Mutational analysis of a minibinder against an NAD(P)-binding domain-containing protein

A histidine set among lysines on a helical stretch marks the binding site of this NAD(P)-binding domain-containing protein. The structures described here are computer models, and all effects on binding are predicted from them, not measured.

Target sequence: MKIMIIGGTGRVGSDLVKQFRKNTDDEITIAARHPEEIKIVDTVEERPKIKTLKFSIVDMTVEQMADTMKGFDAIYFTAGSGGHNVVLVDSYGAIKTMQAAEEAGVKRYIMLSSAFALQPAQWEGKKHYAKLQDYQAAKFMADHWLIHDTDLNYTILQPGSLLETPGTGEVTFNDDQPGSNSINDVSQVLFDVLDNKHAFDKVIIMHSGDMSIETALNNLK

Starting binder, 67 residues: DFEDLTPEEQALIKEYLAKRNLDADDYNSESFKEDGYHYYFGESKDDDDLIIYFGFKDGILLILQYI

Co-folded model of the target and the binder:
């Protein structure tokens, strides 16, 4: 498959790129503002090279984005602004990439979102969510648009807080509990959902748990 | 405030920021406890759009948001 990763230089996105490079022959394109700054070591001739592409979520039009997406099989959106530009990156920027995927004829679209982004009642009375409210609202709008205003074969992954600890390979999906995740477990779920039918047209809320990622994905309703 | 964190929590934040060439003294900060987490939120004194946001659970540092 030919796969574009928007945000492939971020914390989760870079680990997802490593998952693809180690575990599949899929062709990976990292879409980034400064592709010249990406260090790629391609020492395995039997595997497709990691490619880079100049891509600005803020500055490109939907038509310009769609032109770059033609011929791809799937789009990952793992980009985030770190809170600095949530409207133009995390919300409207994400929506532009969805519209561009539709215009380019790319059906598979995988979104990295945030726990309870579609349940704003879960934010109420929590100081933690008050500190993150702009980000949560941006992801709410992006997630809602993807579900209701596109024909994409989507998966929305909504992890809790991110840990730099080693991955456990064990999760809990779709309960109402707050939680956290290793970056590695989040990237592993993003990797595993690509061609898993159980994850098609699903919103997945995740935190660390005691169920294997494979079993948790196979149990999605 | 930063001073409301435990000495161990303070050390973890200082170490994390120092590795990134950042200084906790450059932020106006608060801390609070919620849902078994101890949170630390800072806004840059020079630009209040620049934030750092950390959490602690069972002595483990969570990174929620940073500049």
């Amino acid at each position: 498959m030919k796969i574009m990763i928007i945000g492939g230089t971020g914390r989760v996105g870079s680990d997802l790129v490593k998952q693809f490079r180690k575990n599949t022959d899929d062709e990976i394109t990292i879409a980034a503002r400064h592709p010249e700054e990406i260090k790629i070591v391609d020492t395995v001739e039997e595997r497709p090279k990691i490619k880079t592409l100049k891509f600005s979520i803020v500055d490109m039009t939907v038509e310009q984005m769609a032109d770059t997406m033609k011929g791809f099989d799937a789009i990952y959106f793992t980009a985030g602004s770190g809170g600095h530009n949530v409207v133009l990156v995390d919300s409207y920027g994400a929506i532009k990439t969805m519209q561009a995927a539709e215009e380019a004829g790319v059906k598979r679209y995988i979104m990295l979102s945030s726990a309870f982004a579609l349940q704003p009642a879960q934010w109420e009375g929590k100081k933690h969510y008050a500190k993150l409210q702009d980000y949560q609202a941006a992801k709410f709008m992006a997630d809602h648009w993807l579900i209701h205003d596109t024909d994409l074969n989507y998966t929305i992954l909504q992890p809790g807080s991110l840990l730099e600890t080693p991955g456990t390979g064990e999760v809990t999906f779709n309960d109402d509990q707050p939680g956290s995740n290793s970056i590695n477990d989040v990237s592993q779920v993003l990797f595993d959902v690509l061609d898993n039918k159980h994850a098609f047209d699903k919103v997945i809320i995740m935190h660390s748990g005691d169920m294997s990622i494979e079993t948790a994905l196979n149990n999605l309703k | 405030d930063f001073e409301d964190l435990t000495p161990e929590e303070q050390a973890l934040i200082k170490e994390y920021l120092a590795k990134r060439n950042l200084d906790a003294d450059d932020y106006n900060s608060e801390s609070f406890k919620e849902d078994g987490y101890h949170y630390y939120f800072g806004e840059s004194k020079d630009d209040d759009d620049l934030i750092i946001y950390f959490g602690f659970k069972d002595g483990i540092l969570l990174i929620l948001q940073y500049i």

The binder's strands initially lie against target Lys127, His128 and Lys131, while its last strand and C-terminal tail reach target Arg11, His84 and the Ser161–Glu164 segment. Each step mutates the incumbent, the best binder so far.

Step 1. If Y39T is made, the binder is predicted to bind the target worse. Tyr39, on the binder's second strand, rests against target His128, and the variant has no reliable pose. Threonine is probably too short to replace that contact between rings.

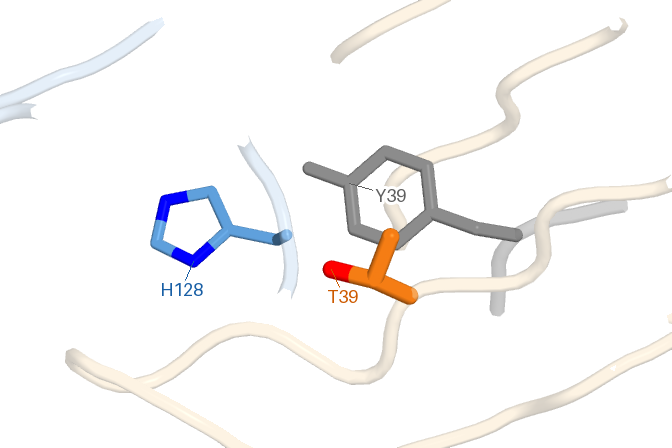
Y39T beside target His128, with the old side chain in gray, the new one in orange and target residues in blue. These views use one predicted model apiece and draw its polar contacts as dashes; the text goes by what most predictions agree on, which may be fewer bonds.

Step 2. Variant D48P/I67Q shows a predicted gain in affinity and becomes the incumbent. Binder loop position 48 makes no consistent contact before or after. At the binder's C-terminus, Ile67 lay against target His84, whereas Gln67 only grazes target Gly82. Binder Tyr66 now meets target Leu132 and Tyr135, so a repositioned tail may explain the gain.

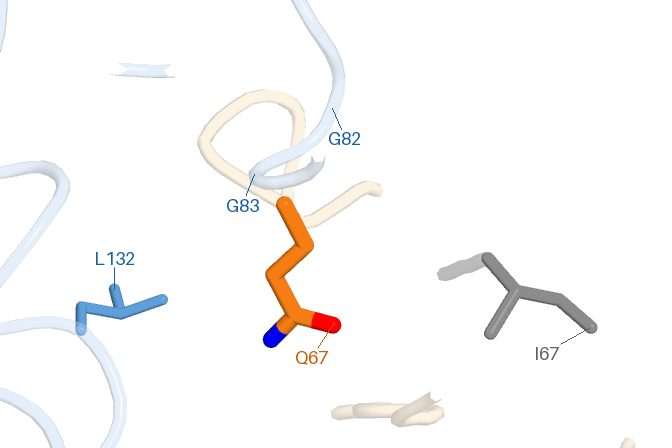
I67Q near target Gly82, Gly83 and Leu132, with the old binder laid onto the new pose.

Step 3. E34D/Y53F yields a binder expected to grip less firmly than the incumbent. Binder Glu34, on the first strand, hydrogen-bonds to the backbone of target Lys127 and His128, and binder Tyr53, on the third, bonds to His128. The variant cannot be placed with confidence. Either aspartate's shorter reach or the missing hydroxyl could be responsible.

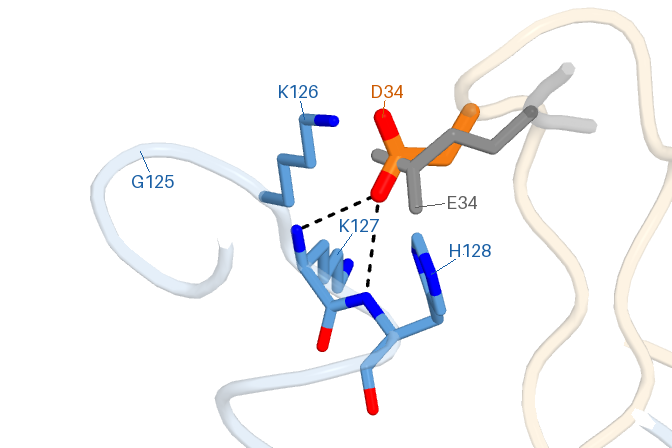
E34D beside target Lys126, Lys127 and His128.

Step 4. With F32Q/I63W, modelled binding is far worse. Binder Phe32 covers target Lys127, His128 and Lys131. Ile63, on the binder's fourth strand, sits against target Arg11 and Glu164 and pairs its backbone with target Leu162. No dependable pose emerges; glutamine may offer too little nonpolar surface, or tryptophan too much bulk.

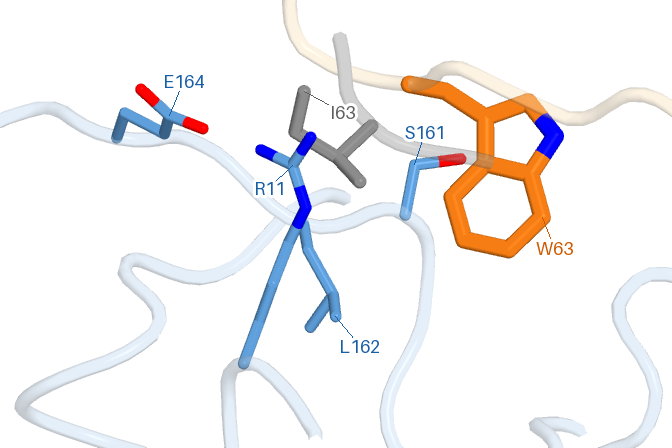
I63W near target Arg11, Leu162 and Glu164, with the variant laid onto the earlier pose.

Step 5. Variant E34Q/F41M shows a large loss in computed affinity. It removes the charge of binder Glu34, next to target Lys126 and Lys127, and the ring of binder Phe41, which lies on target Lys131. Both losses plausibly matter, but the pose is too uncertain to show how.

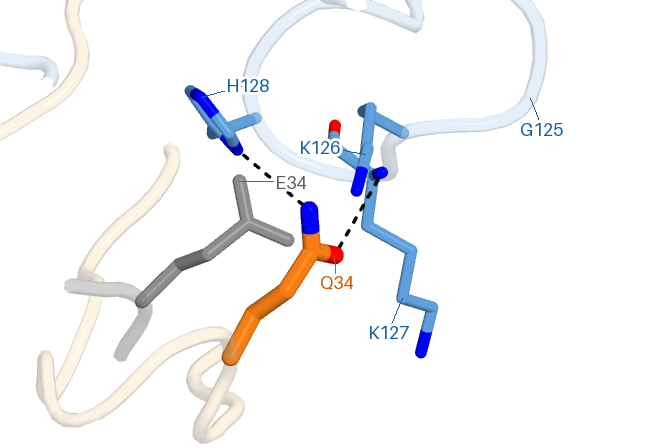
E34Q beside target Lys126, Lys127 and His128.

Step 6. Q65F/Y66P yields a binder predicted to grip far more firmly, and it becomes the incumbent. In the binder's tail, Gln65 touched target Leu162; Phe65 instead packs against target Gly82, Gly83, Leu132 and Tyr135, and its backbone bonds to target Arg11. Binder Pro66 gives up tyrosine's contact with Leu132, keeps Tyr135 and adds target Ser114 and Pro159. Binder Gln67 gains a backbone bond to Arg11. The phenyl ring appears to fill a largely nonpolar hollow while proline stiffens the tail, though their contributions are not separated.

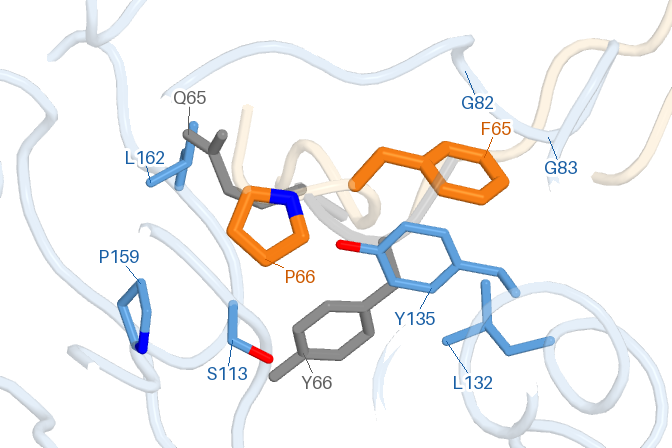
Q65F/Y66P near target Gly82, Leu132, Tyr135 and Pro159, with the old binder laid onto the new pose.

Step 7. If R20K/F65L is made, the binder is expected to bind far worse. Arg20, on the binder's helix, only brushed target Glu164, and lysine makes no lasting contact. Binder Leu65 keeps most of phenylalanine's partners but loses target Gly83, and binder Gln67 loses a bond to the backbone of target Ser113. Leucine may underfill the hollow.

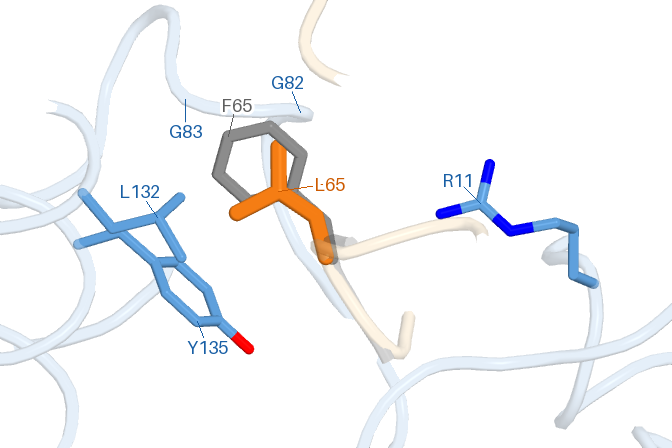
F65L among target Arg11, Gly82, Gly83, Leu132 and Tyr135.

Step 8. Variant L62M/I63S shows a modelled loss in affinity. Binder Met62 retains leucine's contacts with target Ser161 and Leu163. Binder Ser63 keeps the backbone pairing and hydrogen-bonds to target Arg11, but gives up isoleucine's packing against Arg11, Leu162 and Glu164. That lost packing is the likelier cause.

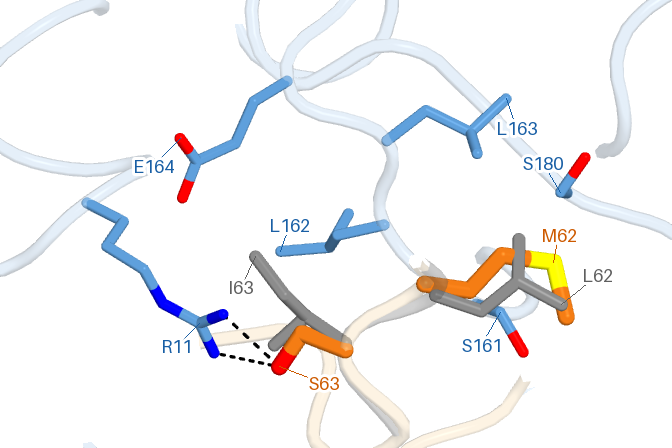
L62M/I63S beside target Arg11 and Ser161–Glu164.

Step 9. E30N/F65M yields a binder with a weaker predicted grip. Asparagine at binder position 30 abolishes the salt bridges to target Lys127 and Lys131. Binder Met65 loses target Gly83, as leucine did, and also the backbone bond to target Arg11. Either change could account for the result.

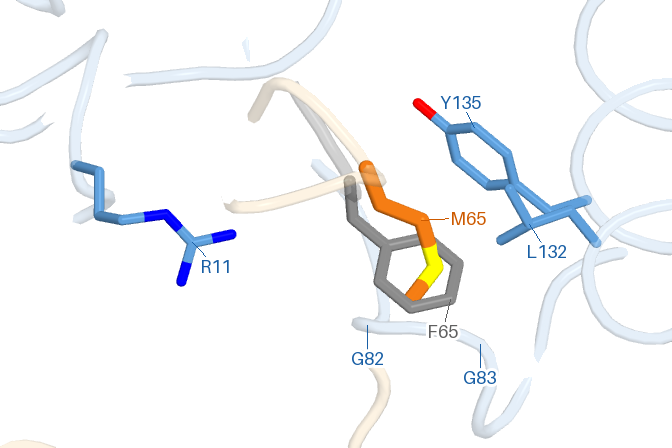
F65M among target Arg11, Gly82, Gly83, Leu132 and Tyr135.

Step 10. With F41P/L50H, the binder is predicted to bind far worse. Binder Phe41 and Leu50 lay against target Lys131 and His84 respectively, and the variant has no trustworthy pose. Proline lacks a backbone NH and may disrupt the binder's sheet; the effect of the histidine is unresolved.

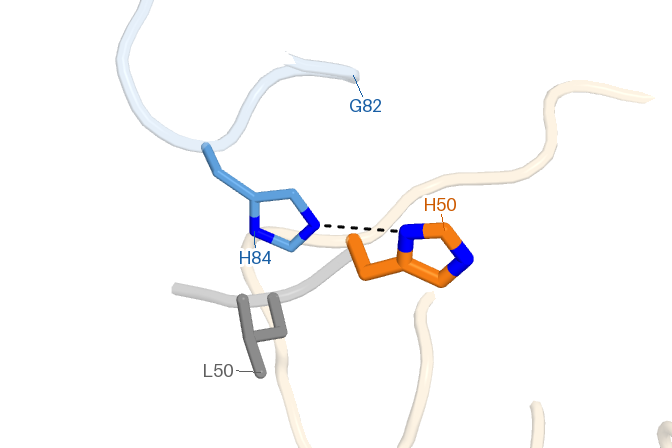
L50H near target Gly82 and His84.

Step 11. Variant E30D/P66A shows a loss in computed affinity. Binder Asp30 keeps its charge yet hardly reaches target Lys127, and both salt bridges disappear. Binder Ala66 gains a backbone bond to target Tyr135 but loses proline's packing on Tyr135 and Ser114. Shorter reach, a looser tail or both may be at fault.

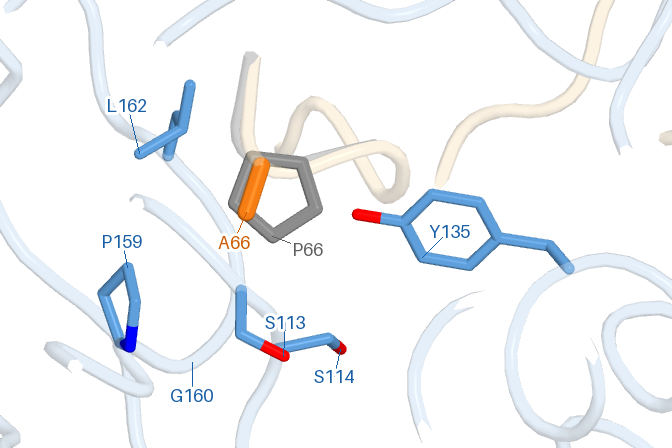
P66A near target Ser114, Tyr135 and Pro159.

Step 12. R20N/L62Y yields a binder expected to grip about as firmly as the incumbent, which stays. Binder Asn20 drops arginine's marginal contact with target Glu164, while binder Lys19 forms a salt bridge there, perhaps compensating. Binder Tyr62 keeps leucine's contacts and adds target Ser180, without evident benefit.

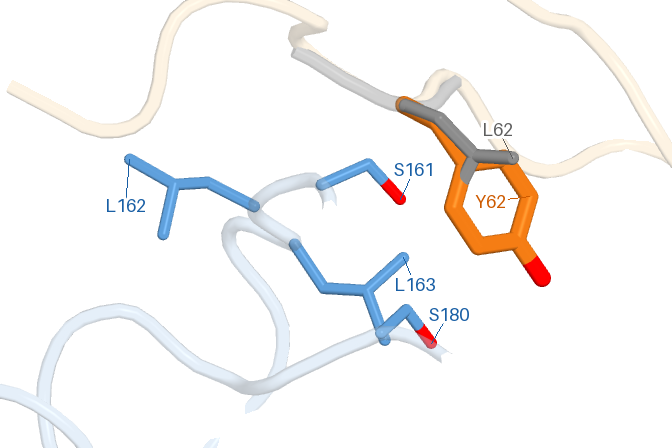
L62Y beside target Ser161, Leu163 and Ser180.

Step 13. If L50T is made, the binder is predicted to bind about equally well, and the mutation is not kept. Threonine on the binder's third strand touches target His84 as leucine did, suggesting that this contact does not need a large hydrophobic group.

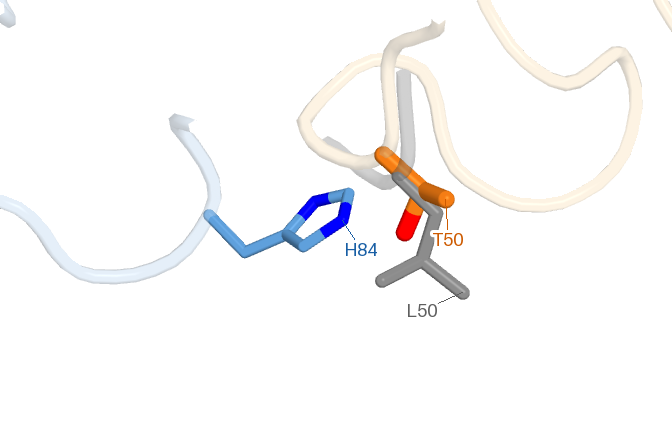
L50T beside target His84.

Step 14. Variant L62E shows a modelled gain in affinity and becomes the incumbent. Binder Glu62 still rests on target Leu163 and now hydrogen-bonds to target Ser161, which leucine could only pack against. The carboxylate probably suits that hydroxyl, although other contacts shift too: binder Glu30 loses its salt bridge to target Lys127, and binder Asp49 replaces Leu50 against target His84.

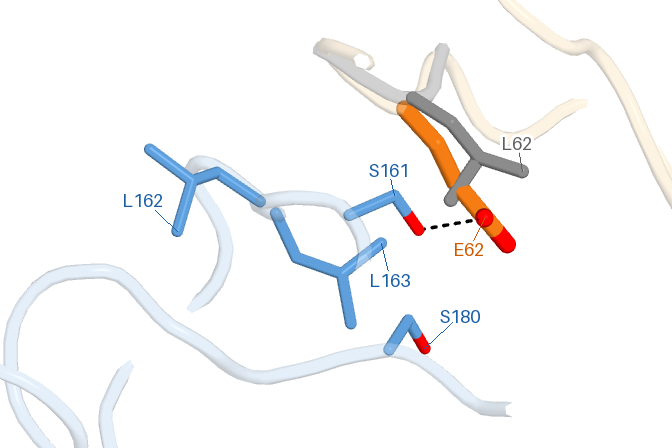
L62E beside target Ser161, Leu163 and Ser180.

Step 15. I63Q yields a binder predicted to grip less firmly. Binder Gln63 keeps the backbone pairing and adds hydrogen bonds to target Arg11 and Glu164, but it no longer packs on Glu164, and neither does binder Tyr16. As with serine, polar bonds seem a poor exchange for a branched, nonpolar side chain that favors a strand.

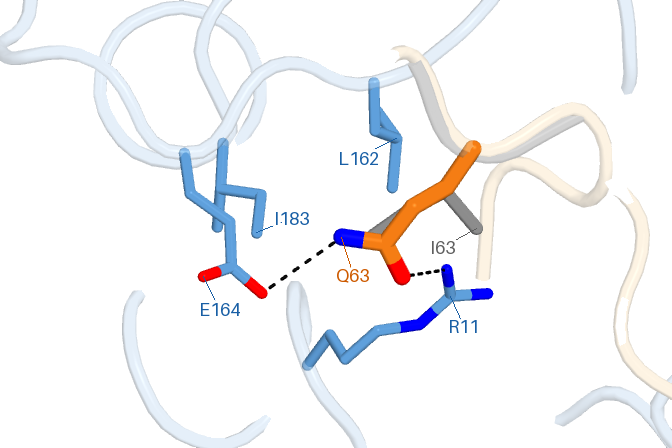
I63Q beside target Arg11, Leu162 and Glu164.

Step 16. With F32L/I52V, the binder is expected to bind better, and it becomes the incumbent. Binder Leu32 keeps phenylalanine's contacts with target Lys127 and His128, while position 52 has no regular target contact in either form. Binder Tyr39 gains a hydrogen bond to His128 and binder Phe41 now packs on it, as binder Tyr53 loses its contacts there. The smaller side chains may let the sheet settle differently around the histidine.

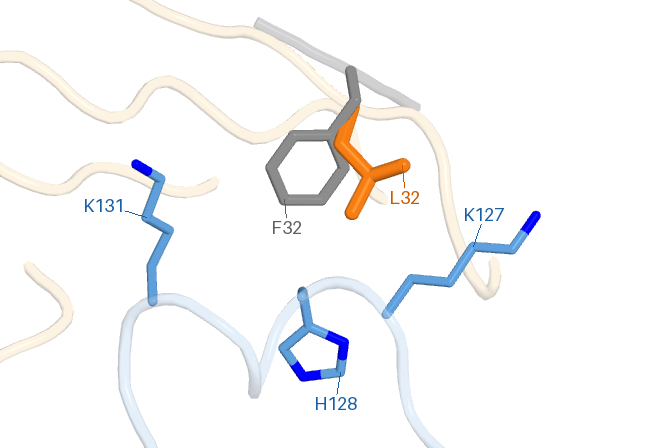
F32L beside target Lys127, His128 and Lys131.

Step 17. Variant R20Y/L32F shows a large predicted loss in affinity. Binder Arg20 has by now formed a salt bridge with target Glu164; tyrosine gives this up and only skims target Arg11, though binder Lys19 bridges to Glu164 instead. Binder Phe32 touches the same residues as leucine, but the new contacts of binder Tyr39 and Phe41 with target His128 vanish. Both mutations may contribute.

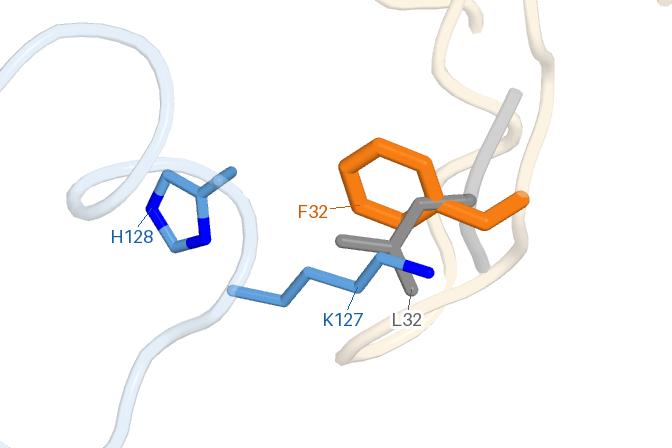
L32F beside target Lys127 and His128.

The best design is that of step 16, which carries F32L/D48P/I52V/L62E/Q65F/Y66P/I67Q. Its interface is modelled with confidence, and it is predicted to bind far better than the starting binder.

Final binder: DFEDLTPEEQALIKEYLAKRNLDADDYNSESLKEDGYHYYFGESKDDPDLIVYFGFKDGILEILFPQ

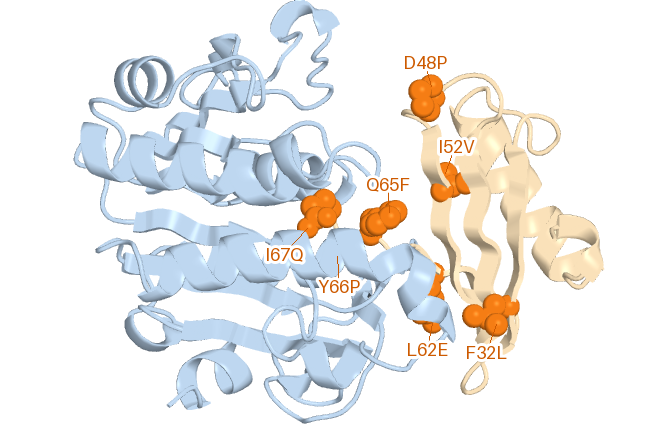
The final complex, with the target in pale blue, the binder in pale orange and side chains that differ from the start as orange spheres.

The predictions favor a binder that holds three adjoining parts of this target. In the tail, they favor phenylalanine at 65, against target Gly82, Gly83, Leu132 and Tyr135, followed by proline at 66. Binder Gln67 then bonds to the backbone of target Arg11, Val12, Leu112 and Ser113. Along target Ser161–Glu164, they favor a hydrogen-bond acceptor at binder position 62, isoleucine at 63 and, more tentatively, arginine at 20. Around target His128 and its lysines, they favor glutamates at 30 and 34, leucine at 32 and aromatic rings at 39, 41 and 53. Binder position 50 tolerates threonine.

Threonine at binder position 39 and glutamine at 63 each weaken predicted binding on their own. Evidence from paired mutations also argues, less directly, against shortening or neutralizing the glutamates at 30 and 34, replacing the ring at 65 with leucine or methionine, and placing proline within the second strand.